The target is a RidA family protein from Tremellales.

Target sequence: MFMGQRKAVGPASVFGSDVIVSGGLVFSAGAVGEDEQGKLVEGTVRDRTKAAMQVVERRLATVGLDWTDVVHVTIYLSKYEQDFAAFNQAYAEGLPKDVPPPVRICVGVAALYAGTDVELSVVAALRETAA

Starting minibinder: DTKWERSMAVHLRRLKRRNEEEKYTVLFPEEPESLKRARRFIEMARKMNFEVKVEREGGFVFVTAKPKKQ

Structure prediction before any mutation:
Amino acid sequence: MFMGQRKAVGPASVFGSDVIVSGGLVFSAGAVGEDEQGKLVEGTVRDRTKAAMQVVERRLATVGLDWTDVVHVTIYLSKYEQDFAAFNQAYAEGLPKDVPPPVRICVGVAALYAGTDVELSVVAALRETAA
Amino acid sequence: DTKWERSMAVHLRRLKRRNEEEKYTVLFPEEPESLKRARRFIEMARKMNFEVKVEREGGFVFVTAKPKKQ
Repeated sequence: MFMGQRKAVGPASVFGSDVIVSGGLVFSAGAVGEDEQGKLVEGTVRDRTKAAMQVVERRLATVGLDWTDVVHVTIYLSKYEQDFAAFNQAYAEGLPKDVPPPVRICVGVAALYAGTDVELSVVAALRETAA
Repeated sequence: DTKWERSMAVHLRRLKRRNEEEKYTVLFPEEPESLKRARRFIEMARKMNFEVKVEREGGFVFVTAKPKKQ
């Protein structure tokens, strides 16, 4: 199936879209460790990783997808050396076990929104209809 | 299904709180189970006092919820 043009899904904003569907792919804005009210969760990078993955899941629900449909993840850590091991454990625990894990890039960055420590960017694939 | 409905409710509640966001669009494949979800989303949005617009394109149904103006 081919849509021809990009489609914005989710909220509209002058600064960007939360979700874009194009070419059978779903591009999501960065997700930080926020709760359902949009507040950064307290605790460690482990807690914020779990919360960020839930933000991703809620965004994917707007296109009828979940983590099993994610094919690419970019991870940004503002304290890479300190937090990588704890992040990695929480991330692995949050992944579905019955599909191959997505392609992954994890890098350190100087700063993230509101001084948080982890942010995720994902690309998912729309489910195909049998040819 | 309850998890999906909770996710939609979260998105609609956030829409009411944010002054810069005028609408929220959800995508549904044109398949029987997905269309049942679309109808449930429409019902939820209307109960929460949103205006709803439905568009069909390319084998998908797009449902857009927009807060009513004050």

Every statement about structure or binding here comes from computation, not from experiment.

The first mutant carries T25I, in the binder's first strand, where T25 makes a backbone hydrogen bond with target G10. It ranks better and becomes the incumbent, the design against which new mutants are compared. I25 keeps the bond and adds side-chain contact with target V9. Binder F62 also reaches V9, and binder Y24 gains a hydrogen bond to target T62, while binder M8 and H11 lose touch with T62. Isoleucine probably helps by keeping threonine's strand-friendly branching while offering V9 a larger, nonpolar surface.

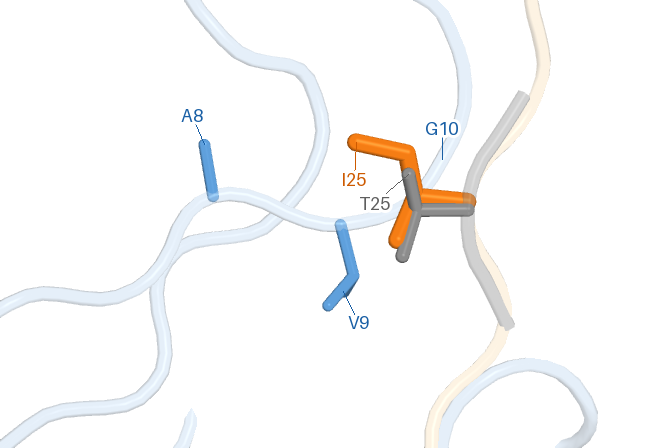
T25I beside target A8, V9 and G10, with the old side chain in gray, the new one in orange and target residues in blue. In every panel, a dashed line is a polar contact in that particular model; the text goes by what most predictions agree on, which may be fewer bonds.

K23E reverses a charge in the binder loop preceding that strand, where K23 rests against target A12. Computed binding goes down. E23 only grazes target G10 and P11, and binder E21 loses its contact with P11. These target residues are uncharged, so lost packing is a likelier cause than direct repulsion.

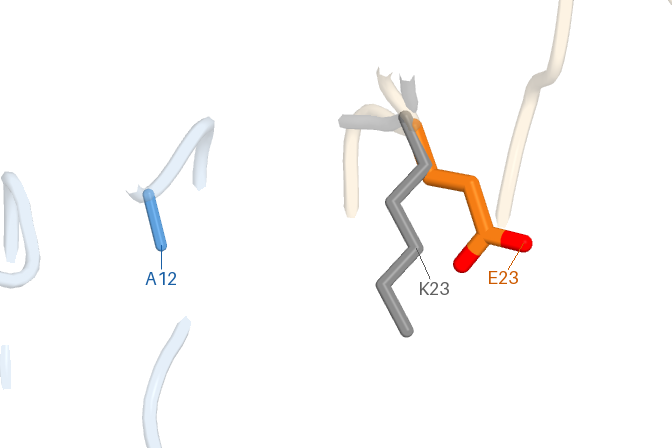
The K23E edit near target A12.

P29L alters a position further along the first strand, where the proline has no consistent contact with the target. The mutant ranks far worse, and no reliable bound arrangement emerges. The contacts do not explain this, although proline's restricted backbone may help shape the binder itself.

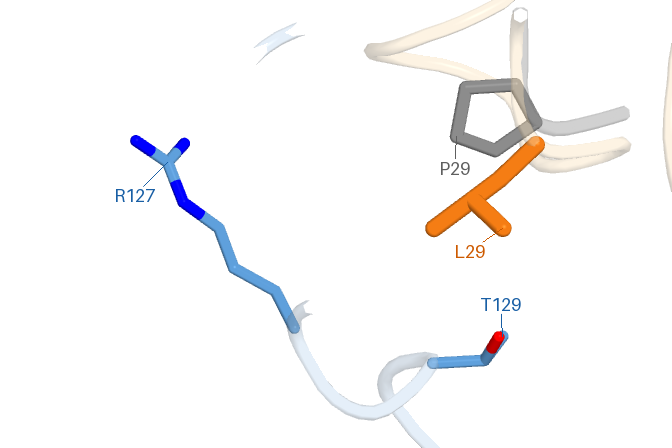
P29L with target R127 and T129.

In the binder's first helix, M8K replaces a methionine that lies against target A61. Predicted affinity is much lower, and the binder cannot be placed with confidence. Lysine is about as long as methionine but ends in a charge, which is probably costly to shield from water beside an alanine.

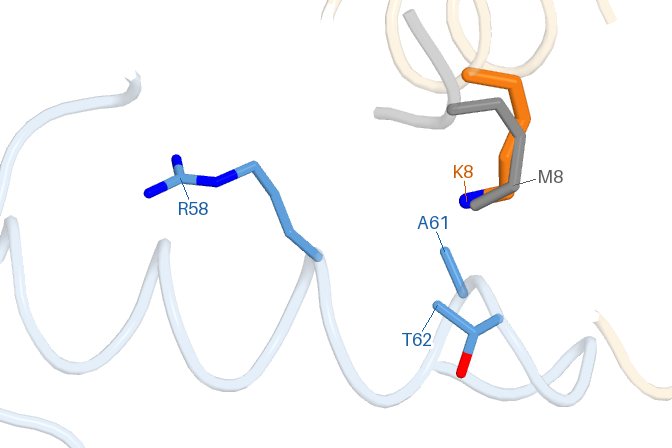
M8K alongside target R58, A61 and T62.

I25V trims one carbon from the binder residue that touches target V9 and pairs with the backbone of target G10. This mutant underperforms in silico, so I25 stays. V25 preserves both interactions, but binder F62 no longer meets V9. The extra carbon seems to help fill this nonpolar patch, consistent with isoleucine also outranking threonine.

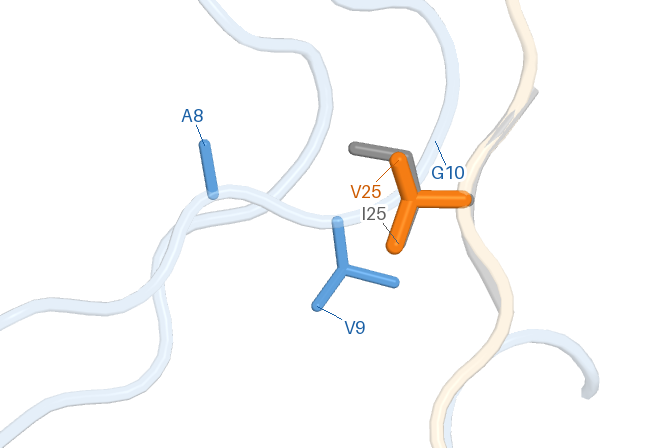
I25V next to target A8, V9 and G10.

Near the start of the first helix, binder K3 lies against target E57 and forms a salt bridge with it. The edit K3Y is predicted to be strongly deleterious, leaving no dependable model of the complex. Tyrosine cannot supply a positive charge, which suggests that the ion pair helps anchor this end of the helix.

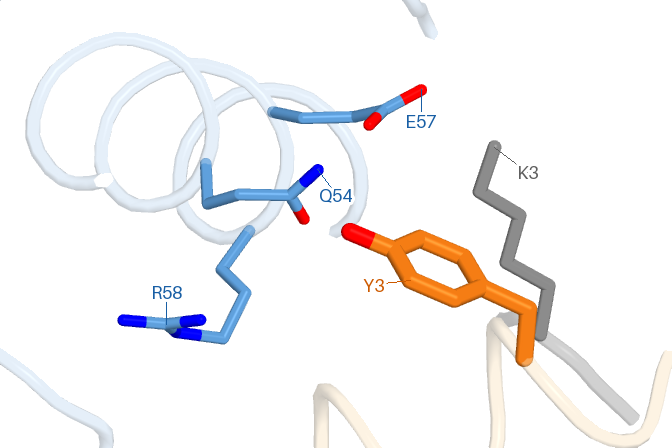
K3Y with target Q54, E57 and R58.

V26N puts an amide in the binder's first strand, where valine contacts target T62. Computed binding drops sharply, and the binder's position becomes uncertain. Asparagine is more polar than valine and less inclined to form a strand, so it may disturb both the packing and the backbone pairing on either side.

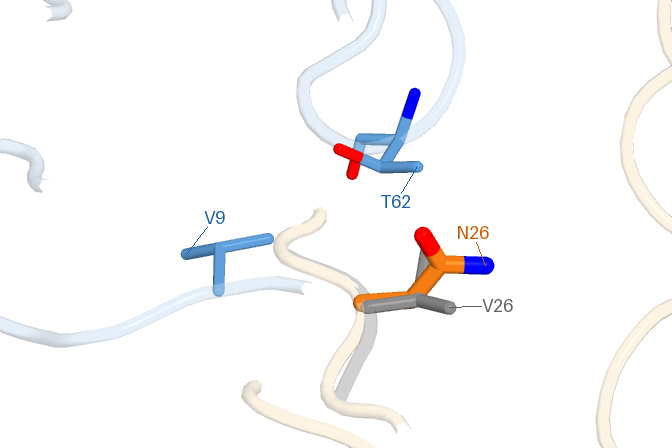
V26N near target V9 and T62.

F60W enlarges an aromatic residue in the binder's third strand that touches target F2. The mutant ranks worse. W60 contacts target K7 and L126 instead, and binder M8, H11 and L27 gain contacts too. However, binder I25 leaves target V9, binder E21 leaves target P11, and binder Y24 loses its hydrogen bond to target T62. The larger ring may shift the binder, trading useful interactions for less useful ones.

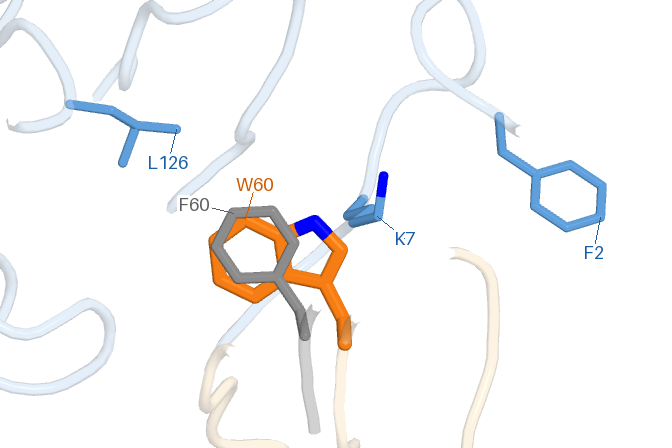
F60W among target F2, K7 and L126.

K23L swaps the binder lysine that rests on target A12 for a nonpolar residue. Predicted affinity is lower. L23 merely brushes target G10, P11 and A12. Despite some new packing elsewhere, binder E21, Y24 and I25 lose the same interactions as with F60W. Since both glutamate and leucine fall short as single edits, lysine's reach or charge may suit the loop in this incumbent.

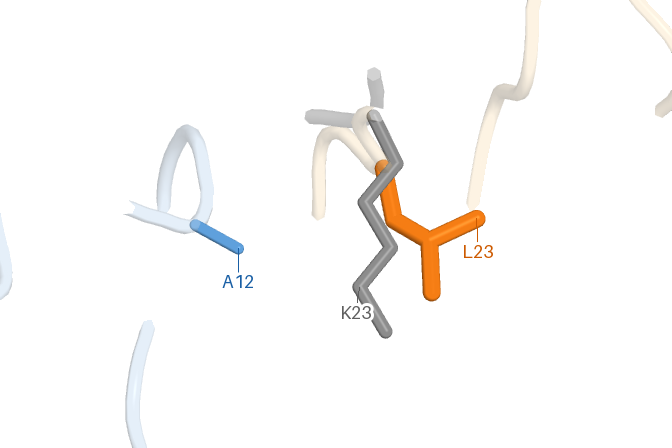
The K23L edit beside target A12.

Binder Y24 begins the first strand, touching target G10, P11 and T62 and hydrogen bonding to T62. With Y24K, the design underperforms by a wide margin in silico and has no trustworthy bound pose. A plausible reason is that lysine removes the ring's packing surface and brings a charge to an uncharged patch.

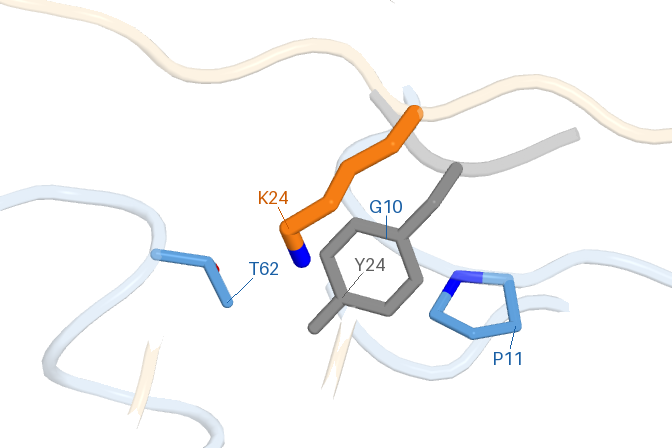
Y24K with target G10, P11 and T62.

The next mutant combines K23E and Y24L, replacing the lysine on target A12 and the tyrosine on target G10, P11 and T62. Computed binding goes up, and both edits pass into the incumbent. L24 sits against G10, while E23 only skims G10 and P11. Binder M8 and H11 regain target T62, and binder E21 loses P11. K23E alone ranks worse in the same background, so the gain points to Y24L, at least in the presence of E23. The smaller leucine may keep the site nonpolar while letting the helix settle against T62.

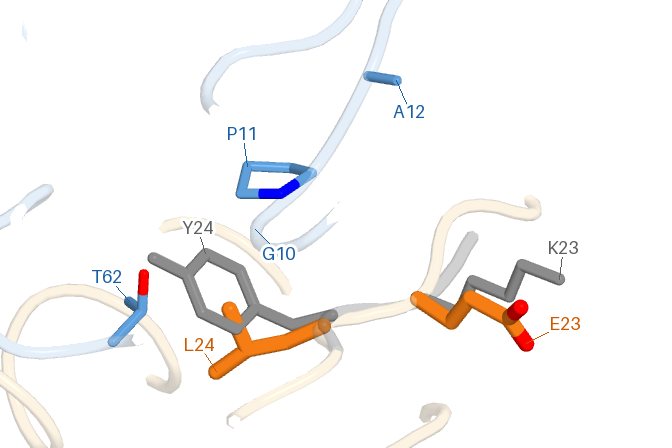
Y24L and K23E beside target G10, P11, A12 and T62.

V10I adds a carbon to a binder helix residue that contacts target E36 and R58. The edit is predicted to be about neutral and is not kept. I10 has the same partners, while binder R13 loses a salt bridge with target E36 and binder F60 loses contact with target F2. Any benefit from the added bulk may be offset by these losses.

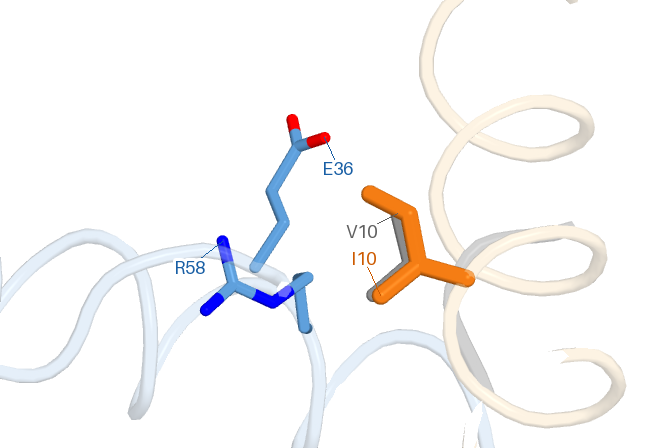
V10I with target E36 and R58.

E23H and L24R together replace the binder glutamate that skims target G10 and P11 and the leucine that sits on G10. This mutant ranks far worse. H23 contacts P11, as do binder R14 and L15, and R24 makes a backbone hydrogen bond with G10. Meanwhile, binder H11 loses both its packing and its hydrogen bond with target R58, and binder I25 comes off target V9. The binder appears to shift at the expense of central contacts. Neither edit is isolated, though the result agrees with Y24K in suggesting that position 24 tolerates positive charge poorly.

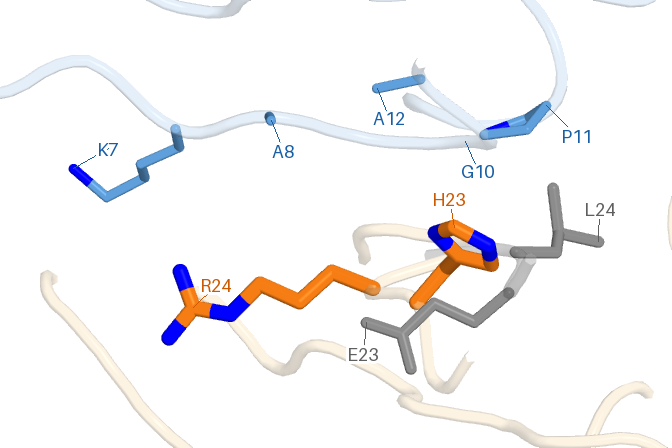
L24R and E23H near target K7, A8, G10, P11 and A12, with the old binder laid onto the new pose.

E22T changes a binder loop residue that has only glancing contact with target A12 and S13. The mutant outperforms the incumbent in silico and takes its place. T22 pairs backbone to backbone with A12 and also hydrogen bonds to the A12 backbone through its side chain. A short side chain with a hydroxyl suits such close bonding, and it probably helps extend the strand pairing into the loop.

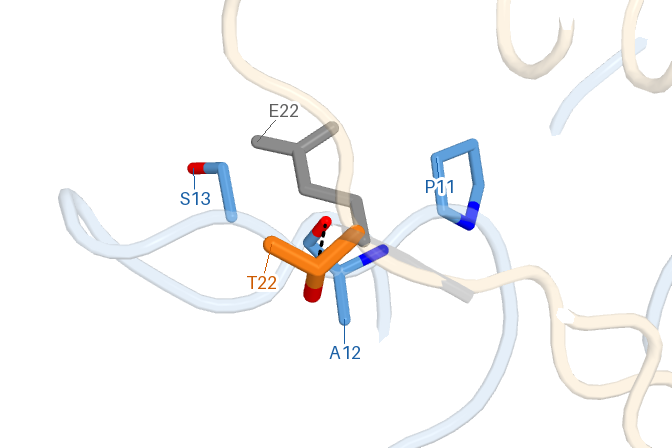
E22T alongside target P11, A12 and S13.

V10I returns, now paired with H11D. Binder V10 touches target E36 and R58, while binder H11 lies against target P11, R58 and T62 and hydrogen bonds to the R58 backbone. Predicted affinity is far lower, with no convincing placement of the binder. V10I alone is about neutral in the previous incumbent, so H11D is the likelier cause. Aspartate lacks histidine's ring and ordinarily cannot donate a side-chain hydrogen bond to a backbone carbonyl.

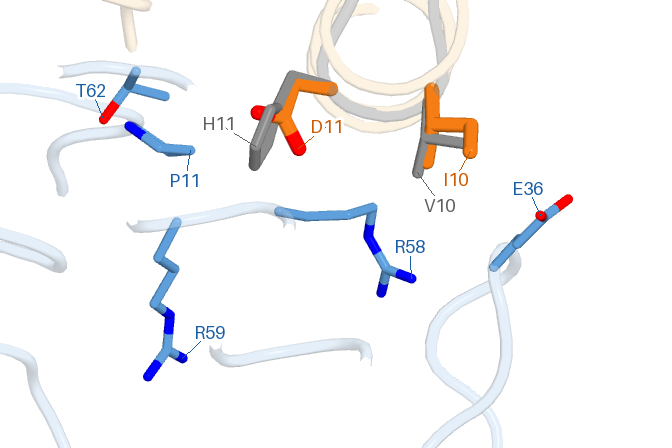
H11D and V10I with target P11, E36, R58, R59 and T62.

E20D shortens a binder loop residue that lightly brushes target A12, S13, V14 and F15. The edit is predicted to be deleterious. D20 has no lasting target contact. Binder T22 gains contact with target P11 but loses its backbone pairing with A12, and binder H11 loses P11. Because the charge is unchanged, glutamate's length may be what helps hold the loop in position.

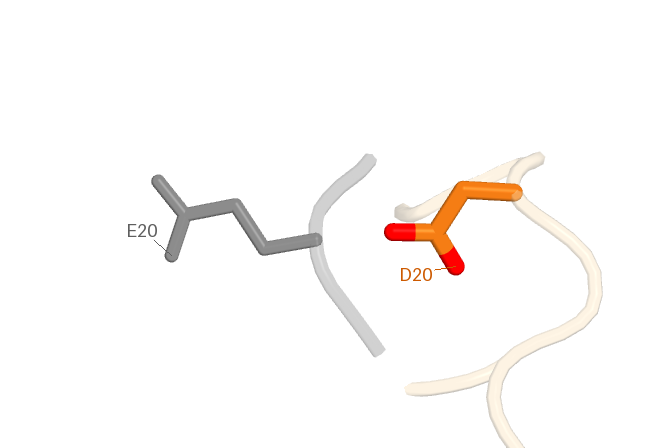
E20D with the old binder laid onto the new pose and no target residue close enough to be drawn.

S7I and M8H alter neighbors in the binder helix, where serine touches target R58 and methionine touches target A61 and T62. Computed binding goes down. I7 reaches both R58 and A61, and H8 keeps methionine's partners. However, binder K3 loses its packing against target E57, and binder W4 loses its packing and hydrogen bond with A61. The pair may push the start of the helix away from the target, but their separate effects are unknown.

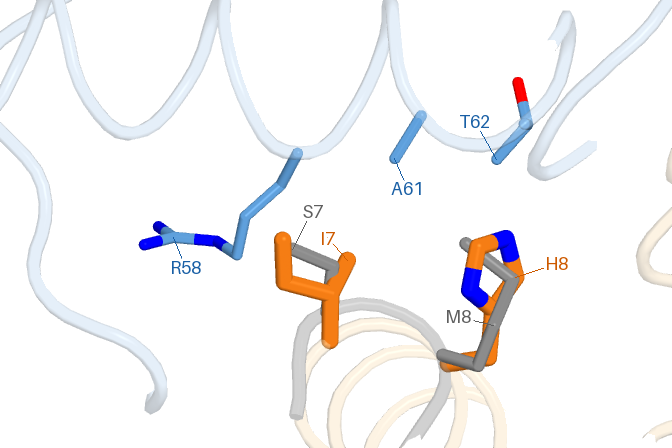
M8H and S7I beside target R58, A61 and T62.

S7W changes only the binder serine that touches target R58. The mutant ranks worse. W7 spreads over target E57, R58 and A61, while binder R14 ends up close to R58, bringing two positive charges together. That repulsion may outweigh the added packing. Taken with the preceding mutant, this suggests that a small residue at position 7 lets the helix sit better.

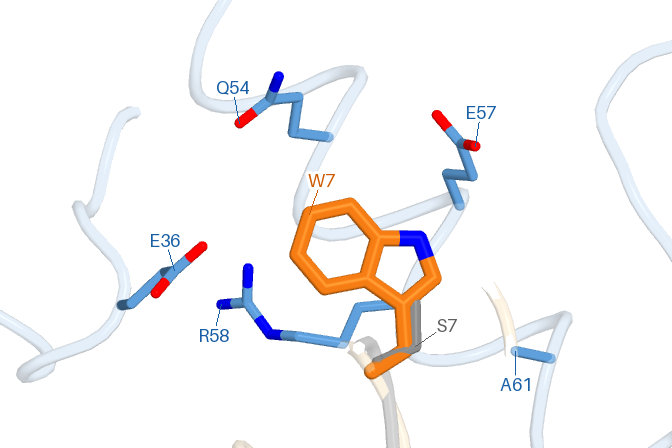
S7W among target E36, Q54, E57, R58 and A61.

E20L places a nonpolar side chain where the binder glutamate grazes target A12 through F15. It underperforms in silico, and E20 stays. L20 makes no consistent target contact, binder T22 and E23 both lose backbone pairing with A12, and binder H11 loses target P11. As with aspartate, the cost seems indirect, arising from a change in how the loop lies.

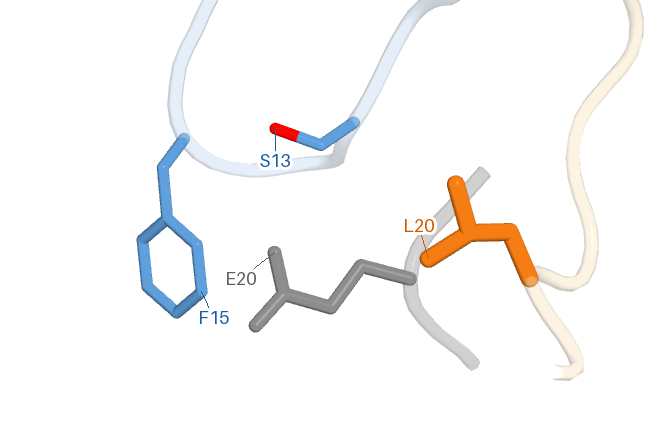
E20L near target S13 and F15.

The best design overall is the incumbent carrying E22T, K23E, Y24L and T25I. It ranks far better than the start, and its interface is predicted with confidence.

Final minibinder: DTKWERSMAVHLRRLKRRNEETELIVLFPEEPESLKRARRFIEMARKMNFEVKVEREGGFVFVTAKPKKQ

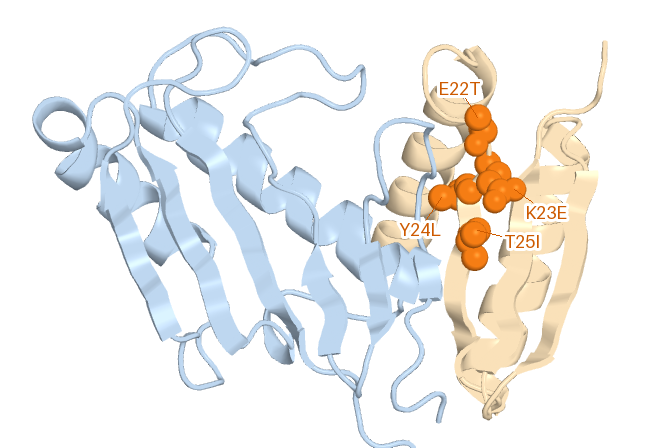
The whole final complex, with the target in pale blue, the binder in pale orange and the side chains that differ from the start as orange spheres.

The predictions favor a binder that pairs its backbone with the target's and supports those bonds with nonpolar packing. Binder T22 and E23 pair with target A12, binder I25 with target G10, and binder L27 with target T62. The preferred side chains are threonine at 22, leucine at 24 alongside E23, isoleucine at 25 against target V9, and valine at 26 against T62. Binder L27 also covers target V9 and V63, though no alternative is tested.

Along the binder helix, the predictions favor lysine at 3 for target E57, a small residue at 7, methionine at 8 for target A61 and T62, and probably histidine at 11 for the backbone of target R58. Position 10 accepts valine or isoleucine. Other modelled contacts remain untested: binder W4 meets target A61, binder R13 and R14 form salt bridges with target E36 and E34 respectively, and binder E57 and F62 engage target K7.

The computed results argue against positive charge at binder positions 8 and 24, a polar amide at 26, losing the charge at 3, and added bulk at 7 or 60. They also favor keeping binder E20 and P29, which have little direct contact with the target but may hold the binder in the shape that fits it.